The target was a LuxR-family two-component transcriptional regulator from Ktedonobacterales, with this sequence: MQLIRLFLVDDHRIVREGLASMLATQADMQVVGEASTGDEALARMGEVRPDILLLDLEMPGLDGVSVLERVRTDLPSIRTIILTAYGSDQRILDAVRAGAHGYLLKGAGLDEVLHAVRVVAAGGSLLEPAVTERLLGSMEQLLRSGSIAEMLTERERMILTYMAQGFSNKMIGQELHLAERTVKFHTTILFQKLQASNRAQAVAKALQERLIPFAPPSPP

The starting design was a 68-residue minibinder of three helices: SMTPAERAREIQERIADYLLELRELLKNPGSTREAKRANLMELKEYFEDVGMYPHARRVQGLIDRYLN

Structure prediction before any mutation:
């Protein structure tokens, strides 16, 4: 039986040991090395020469995308599966572009991890249609937020930013050199554009649609 | 010649390239509606070219809903 030789890279010892323990139960797999940093991984992989690298993207020091780029250049026979607790859409795309052959969240079940290892070892790739759909969903979010942002004038955006900081219409008027009744006029239009019935809803909608930066509450 | 696995990987890399470009375009406040539409049309056409028709329809829906 030809063993699939695995190298594990994750800075969380308990996660790495748990994964190694699970993989060791498989008759067709062998964990041949482990590392807790990208630099340690690169130093060892040239000698160990695994078939598959299981790699956490979120590490201190040399990050996982940089490890992928080095492996693609220096050790192109090694295939890489990403395991991460959190995958931002950007980091997923960066990892695929850098040469990752598969992508899994750390909450994936054992069967899913084993399936990915076997598919990638056989020369396949596991960027599933569901991952593509997730990425398209995030693009839709950006499109929707941009459409809402286009409806707002620069003045309305400035007013909304001060509202989120807790400024009253009077205080907003002082900051923008506008009469309070002029601010009220703009807030009425702003609420209509945001489909908000009150100030709290307007601010909540603005944060949800990323029309203003999210920040911890800062009382006036 | 390319194996089916190598072809599948090349397709996934091209999709990632399109999505990276699209993400940067959509995050850029200076980008125009026309540039967004053109980029999404290129992605849709690529999905059609590689036989990923449900994803192509998904992209057309985004164009119709937000950019037309």
């Amino acid at each position: 039986m030809q063993l699939i030789r695995l190298f594990l890279v994750d800075d969380h010892r308990i996660v790495r040991e748990g994964l190694a323990s699970m993989l060791a139960t498989q008759a067709d797999m062998q964990v041949v090395g482990e590392a807790s940093t990208g630099d340690e991984a690169l130093a060892r992989m040239g000698e160990v020469r695994p078939d598959i690298l299981l790699l956490d993207l979120e590490m201190p020091g040399l990050d996982g995308v940089s490890v992928l780029e080095r492996v693609r250049t220096d050790l192109p026979s090694i295939r890489t599966i990403i395991l991460t607790a959190y995958g931002s859409d950007q980091r997923i795309l960066d990892a695929v572009r850098a040469g990752a052959h598969g992508y899994l969240l750390k909450g994936a079940g054992l069967d899913e991890v084993l399936h990915a290892v076997r598919v990638v070892a056989a020369g396949g790739s596991l960027l599933e249609p569901a991952v593509t759909e997730r990425l398209l969903g995030s693009m839709e979010q950006l499109l929707r937020s941009g459409s809402i942002a286009e409806m707002l004038t620069e003045r309305e955006r400035m007013i909304l930013t001060y509202m989120a900081q807790g400024f009253s219409n009077k205080m907003i008027g002082q900051e923008l050199h506008l009469a309070e009744r002029t601010v009220k006029f703009h807030t009425t239009i702003l609420f209509q554009k945001l489909q908000a019935s009150n100030r709290a809803q307007a601010v909540a909608k603005a944060l949800q649609e990323r029309l203003i930066p999210f920040a911890p509450p800062s009382p006036p | 010649s390319m194996t089916p696995a190598e072809r599948a990987r090349e397709i996934q890399e091209r999709i990632a390239d399109y999505l990276l470009e699209l993400r940067e375009l959509l995050k850029n406040p200076g980008s125009t509606r026309e540039a967004k539409r053109a980029n999404l049309m290129e992605l849709k056409e690529y999905f059609e070219d590689v036989g990923m028709y449900p994803h192509a329809r998904r992209v057309q829906g985004l164009i119709d809903r937000y950019l037309n």

The site was a largely helical face of the target. Its hydrophobic middle included L93, V96, L135, L136, M139, L142 and L143, bordered by the charged R97, E133 and E140. At one end, a loop from G123 to L127 offered backbone groups for hydrogen bonding.

Binder helix 1 ran along this face, with R9 and Q12 at the loop end and L19, L20 and L26 on the hydrophobic patch. Helix 3 lay against the target stretch from P129 to R144, while helix 2 made sparser contact. All structures and outcomes described here came from model predictions, and none was measured experimentally.

## Candidate 1: positions 12 and 40

Q12Y+L40Y was computed to be strongly unfavorable relative to the starting design. In binder helix 1, Q12 had donated or accepted a hydrogen bond at the backbone of target L127. Tyrosine still lay against target S125 and L127 but lacked that bond. Y40, in helix 2, touched target L143 as leucine had. Binder R23, K27 and F47 also lost contacts, suggesting that one or both bulky rings disturbed the wider fit. The starting design remained the working design.

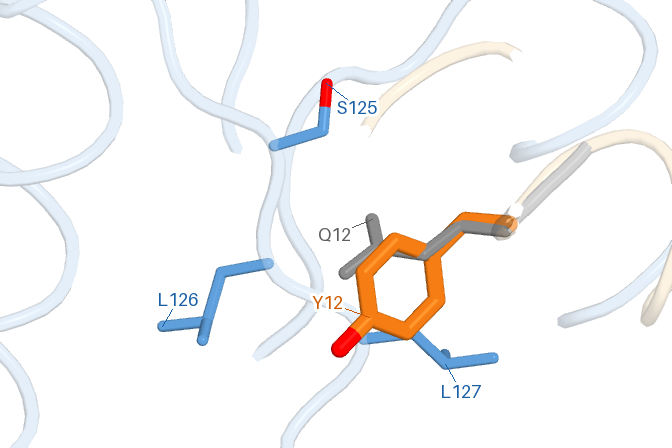
Q12Y beside target S125, L126 and L127, with the old side chain gray, the new one orange and target residues blue. Only one of the repeated predictions is pictured each time, with dashes for its possible hydrogen bonds; the discussion ignores those that don't recur across predictions.

## Candidate 2: positions 5, 40 and 58

A5R+L40I+R58K was expected to hurt and was set aside. Binder R58, in helix 3, had rested on target L136 and formed salt bridges with both E133 and E140. Lysine kept only the bridge to E133, plausibly because its single amine cannot span two carboxylates as a guanidinium group can. I40 only grazed target L143, and R5 remained marginal at the loop. The loss at 58 was a reasonable suspect, though it was not tested alone.

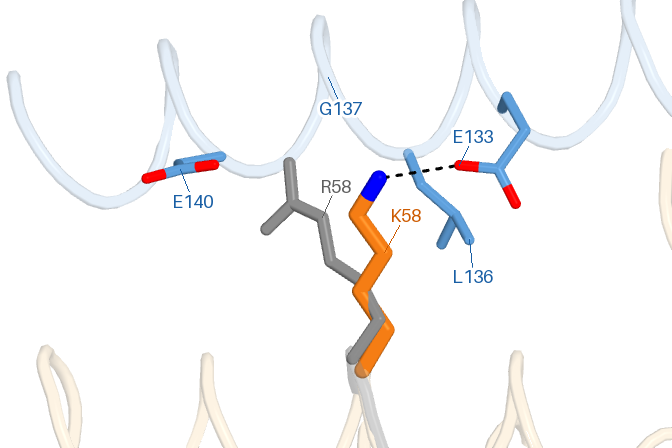
R58K with target E133, L136, G137 and E140.

## Candidate 3: positions 23, 26 and 58

The combination R23M+L26F+R58S was computed to be unfavorable. In helix 1, M23 exchanged arginine's hydrogen bond to target Q90 for broader hydrophobic contact, including L93, V96 and L142. F26 kept the partners that leucine had. Serine at 58, however, was too short to reach the acidic pair and had no stable contact. The binder also shifted on the target, which made individual effects hard to separate. The working design stayed the same.

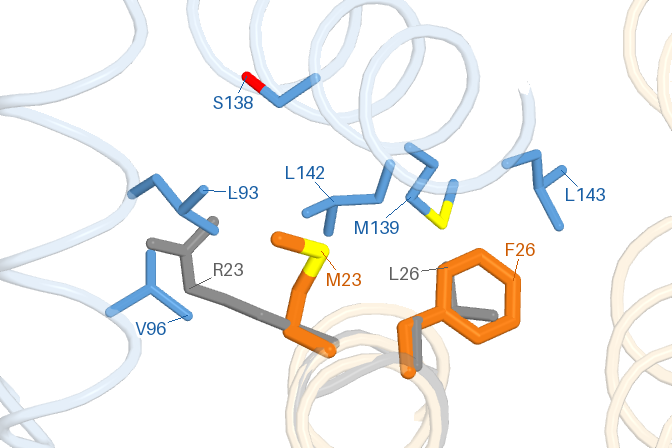
R23M and L26F near target L93, V96, M139, L142 and L143, with the old binder laid onto the new pose.

## Candidate 4: positions 40 and 67

L40I+L67W was also expected to hurt. Both binder leucines had touched target L143. The β-branched I40 scarcely reached it, while W67, near the end of helix 3, held the contact without finding new partners. Binder Y66 gained target S147, but R23 and L26 came away from target M139. Poorer coverage of that methionine may have mattered, and neither mutation was kept.

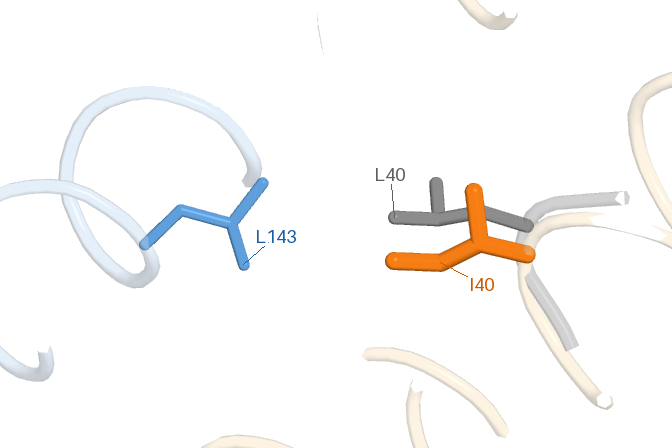
L40I next to target L143.

## Candidate 5: positions 12, 17 and 36

Q12I+D17E+K36H came out as unfavorable in the computation. Binder I12 touched target V96 and L127, but its hydrocarbon side chain could not hydrogen-bond to the loop. E17 kept the charge of D17 yet lost the salt bridge to target R97, a reminder that ion pairs depend on reach and geometry. H36 gave up only a faint contact with target E150. The two lost polar interactions offered a likely explanation, and the candidate was dropped.

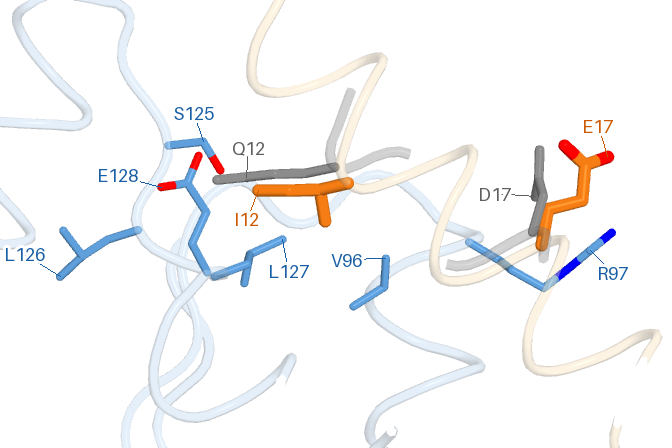
Q12I and D17E with target V96, R97 and S125 through E128.

## Candidate 6: positions 40 and 66

L40K+Y66M was expected to hurt severely, and the binder could no longer be placed with confidence. Binder Y66 had hydrogen-bonded to target E140 and rested against L143 and R144. Methionine has neither its hydroxyl nor its flat ring, and lysine at 40 introduced a charge where leucine had met target L143. Either could have been costly, but there were no reliable new contacts to examine. The working design was unchanged.

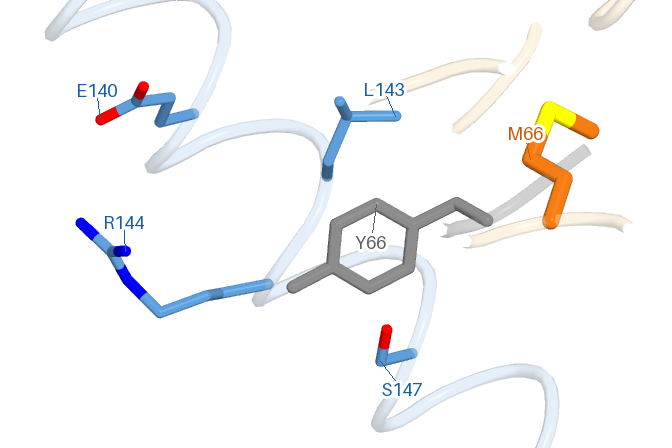
Y66M with target E140, L143, R144 and S147.

## Candidate 7: positions 12, 40 and 67

For Q12N+L40Y+L67Y, the computed effect was strongly unfavorable, again with no trustworthy placement. Asparagine retains glutamine's amide but is one carbon shorter, so it may have fallen short of the target L127 backbone. The tyrosines added bulk at two binder positions facing target L143. L40Y had also been part of candidate 1, so position 12 could not be singled out. None of the three was retained.

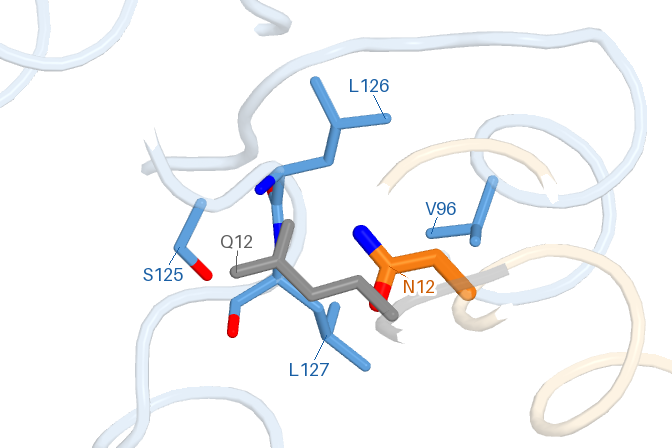
Q12N near target V96, S125, L126 and L127.

## Candidate 8: positions 12, 33 and 66

Q12L+R33N+Y66I was computed to be highly unfavorable and was discarded. Each mutation removed a polar group that had been in use: binder Q12 had bonded to the target L127 backbone, R33 in helix 2 had paired with target E150, and Y66 had bonded to target E140. The new complex was too uncertain to interpret, although losing anchors on all three helices at once was a plausible cause.

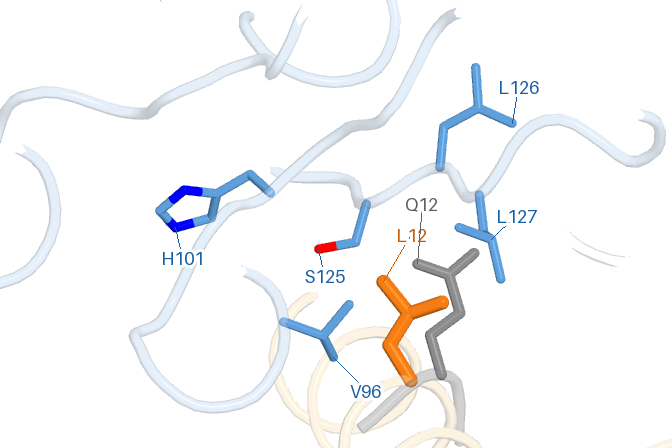
Q12L with target V96, H101, S125, L126 and L127.

## Candidate 9: positions 9, 40 and 65

R9K+L40Y+R65L was expected to hurt. Binder R9 had hydrogen-bonded to target H101 and the G99 backbone, whereas lysine only brushed H101 and S125. In helix 3, L65 lost arginine's salt bridge to target E140 and gained nothing in return. Y40 still met target L143, but binder K27 and F47 lost their contacts, as in candidate 1, hinting that the tyrosine disturbed its surroundings. The working design stood.

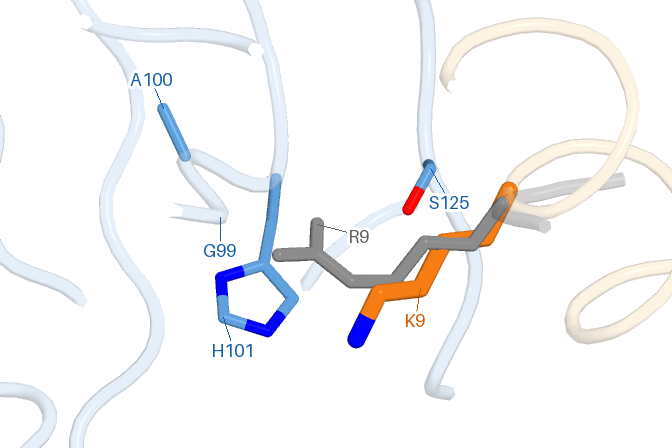
R9K among target G99, A100, H101 and S125.

## Candidate 10: positions 9 and 43

R9D+L43Q was computed to be very unfavorable, leaving the binder's position unresolved. Aspartate replaced a long hydrogen-bond donor with a short acceptor, poorly suited to a backbone carbonyl. Binder L43, in helix 2, had only skimmed target L136, so a polar glutamine there may have mattered more to the binder's own packing. Both explanations remained conjecture, and the pair was rejected.

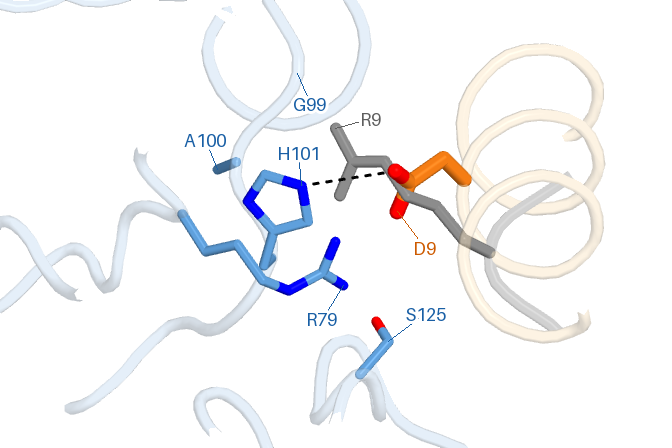
R9D with target R79, G99, A100, H101 and S125.

## Candidate 11: positions 47 and 62

The pair F47V+L62M was expected to hurt. In helix 2, the smaller V47 lost phenylalanine's contact with target T132. The flexible M62, in helix 3, added target L136 and M139 to its existing partners. Meanwhile binder L26 lost target M139 and L143, and R23 lost M139. Contacts seemed to have been redistributed without improving the fit, and the starting design remained in place.

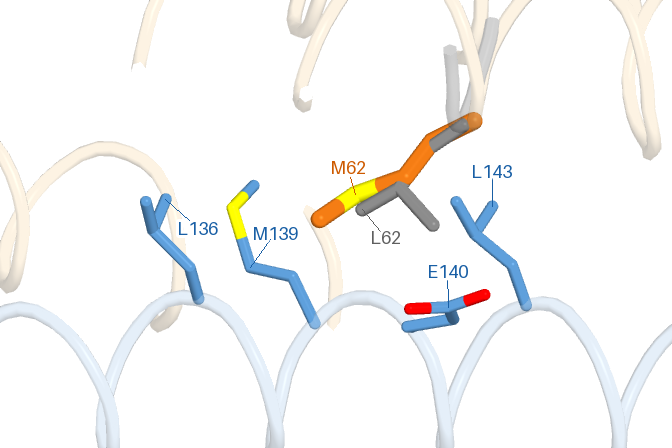
L62M against target L136, M139, E140 and L143.

## Candidate 12: positions 8, 23 and 24

A8N+R23Y+E24D was computed to be favorable and became the working design. All three mutations lay in helix 1. Binder N8 hydrogen-bonded to the backbone of target S125, where alanine had made no lasting contact. Y23 gave up the bond to target Q90 and laid its ring against L93, M139 and L142, a good chemical match for that patch. D24 formed a salt bridge with target R97, whereas glutamate had only grazed Q90.

Binder R9 also moved from target G99 and H101 to the G123–S125 loop, so its original bonds were evidently replaceable. The credit belonged to the three mutations as a set.

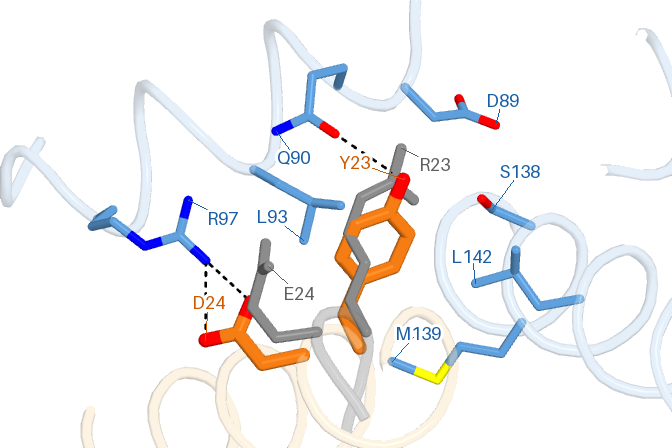
R23Y and E24D with target Q90, L93, R97, M139 and L142.

## Candidate 13: positions 12 and 55

Against the new working design, Q12E+H55L was expected to hurt. Binder E12 hydrogen-bonded to the backbones of both target L126 and L127, but N8 and R9 lost their own bonds to the loop. In helix 3, L55 kept target T132 and lost P129. Glutamate may have gained its hold at its neighbors' expense, or leucine may have covered too little surface. Neither was carried forward.

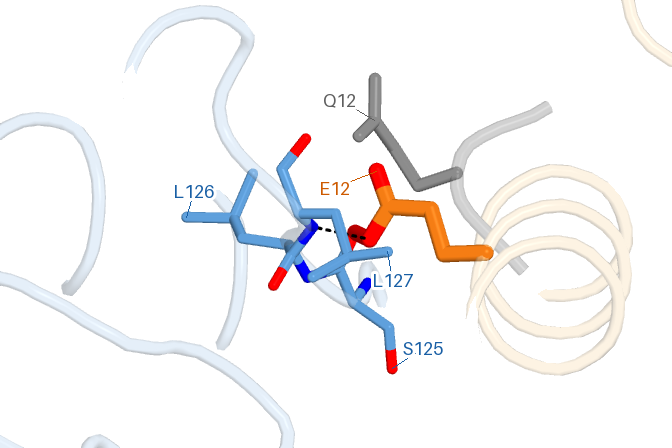
Q12E beside target S125, L126 and L127.

## Candidate 14: positions 36 and 55

K36R+H55F was expected to help, and both mutations joined the working design. Binder F55 kept histidine's contacts with target P129 and T132 and extended to E133 and L136. A larger, nonpolar ring probably covered this stretch of helix better than histidine or leucine had. R36 made only glancing contact with target L142 and G146, and binder K27 came near the like-charged target R210. The contacts pointed toward F55, though it was not tested separately.

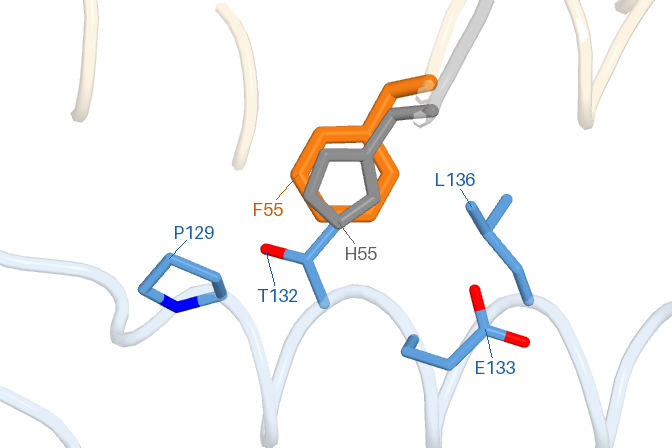
H55F against target P129, T132, E133 and L136.

## Candidate 15: positions 39 and 40

N39L+L40A was computed to be favorable and was adopted. Neither new helix 2 residue held a contact with the target, and A40 actually gave up target L143. The gains appeared in helix 1, where binder A16 reached target V96 and L19 reached T132 and L135. Binder K27 also moved away from target R210, though L26 lost L142. Local contacts did not explain the result. A smaller residue at 40, or better internal packing from L39, may have let the helices settle differently.

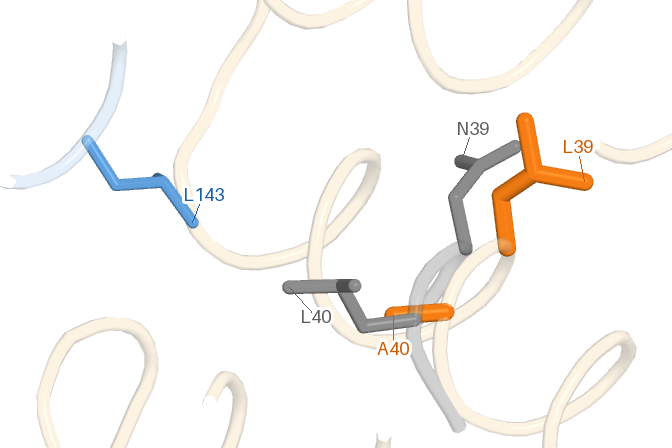
L40A and N39L, with target L143.

## The final design and what the target wants

The best design overall carried A8N+R23Y+E24D+K36R+N39L+L40A+H55F. It was computed to be far more favorable than the start, with a confidently predicted interface: SMTPAERNREIQERIADYLLELYDLLKNPGSTREARRALAMELKEYFEDVGMYPFARRVQGLIDRYLN

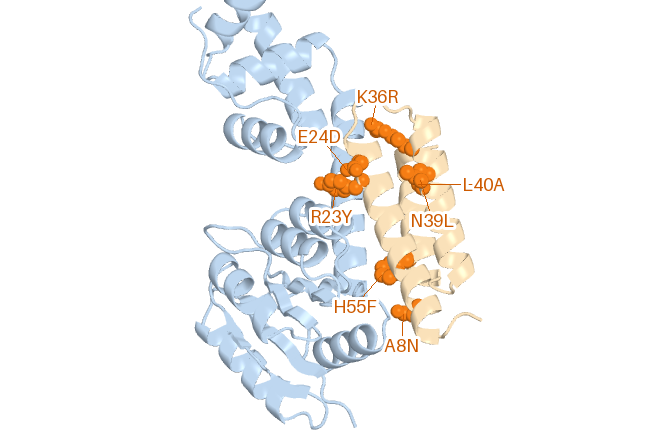
The whole final complex, with the target pale blue, the binder pale orange and side chains that differ from the start shown as orange spheres.

The predictions favored an interface carried by binder helices 1 and 3. Leucines at 19, 20, 22 and 26, with an aromatic ring at 23, covered the target's hydrophobic patch from L93 to L143. On helix 3, they favored an aromatic ring at 55 over target P129–L136, aliphatic residues at 59, 62 and 67, and tyrosine at 66.

Around that core, the favored polar residues were amides at binder 8 and 12 for the target loop backbone, arginine at 9, aspartate at 24 for target R97, and arginines at 58 and 65 for the acidic E133 and E140.

The changes to avoid, as far as combined mutations could show, were replacing Q12 or Y66, substituting the arginines at 9, 58 and 65, and putting a bulky or charged residue at 40. The best design had alanine there, leaving target L143 to helices 1 and 3.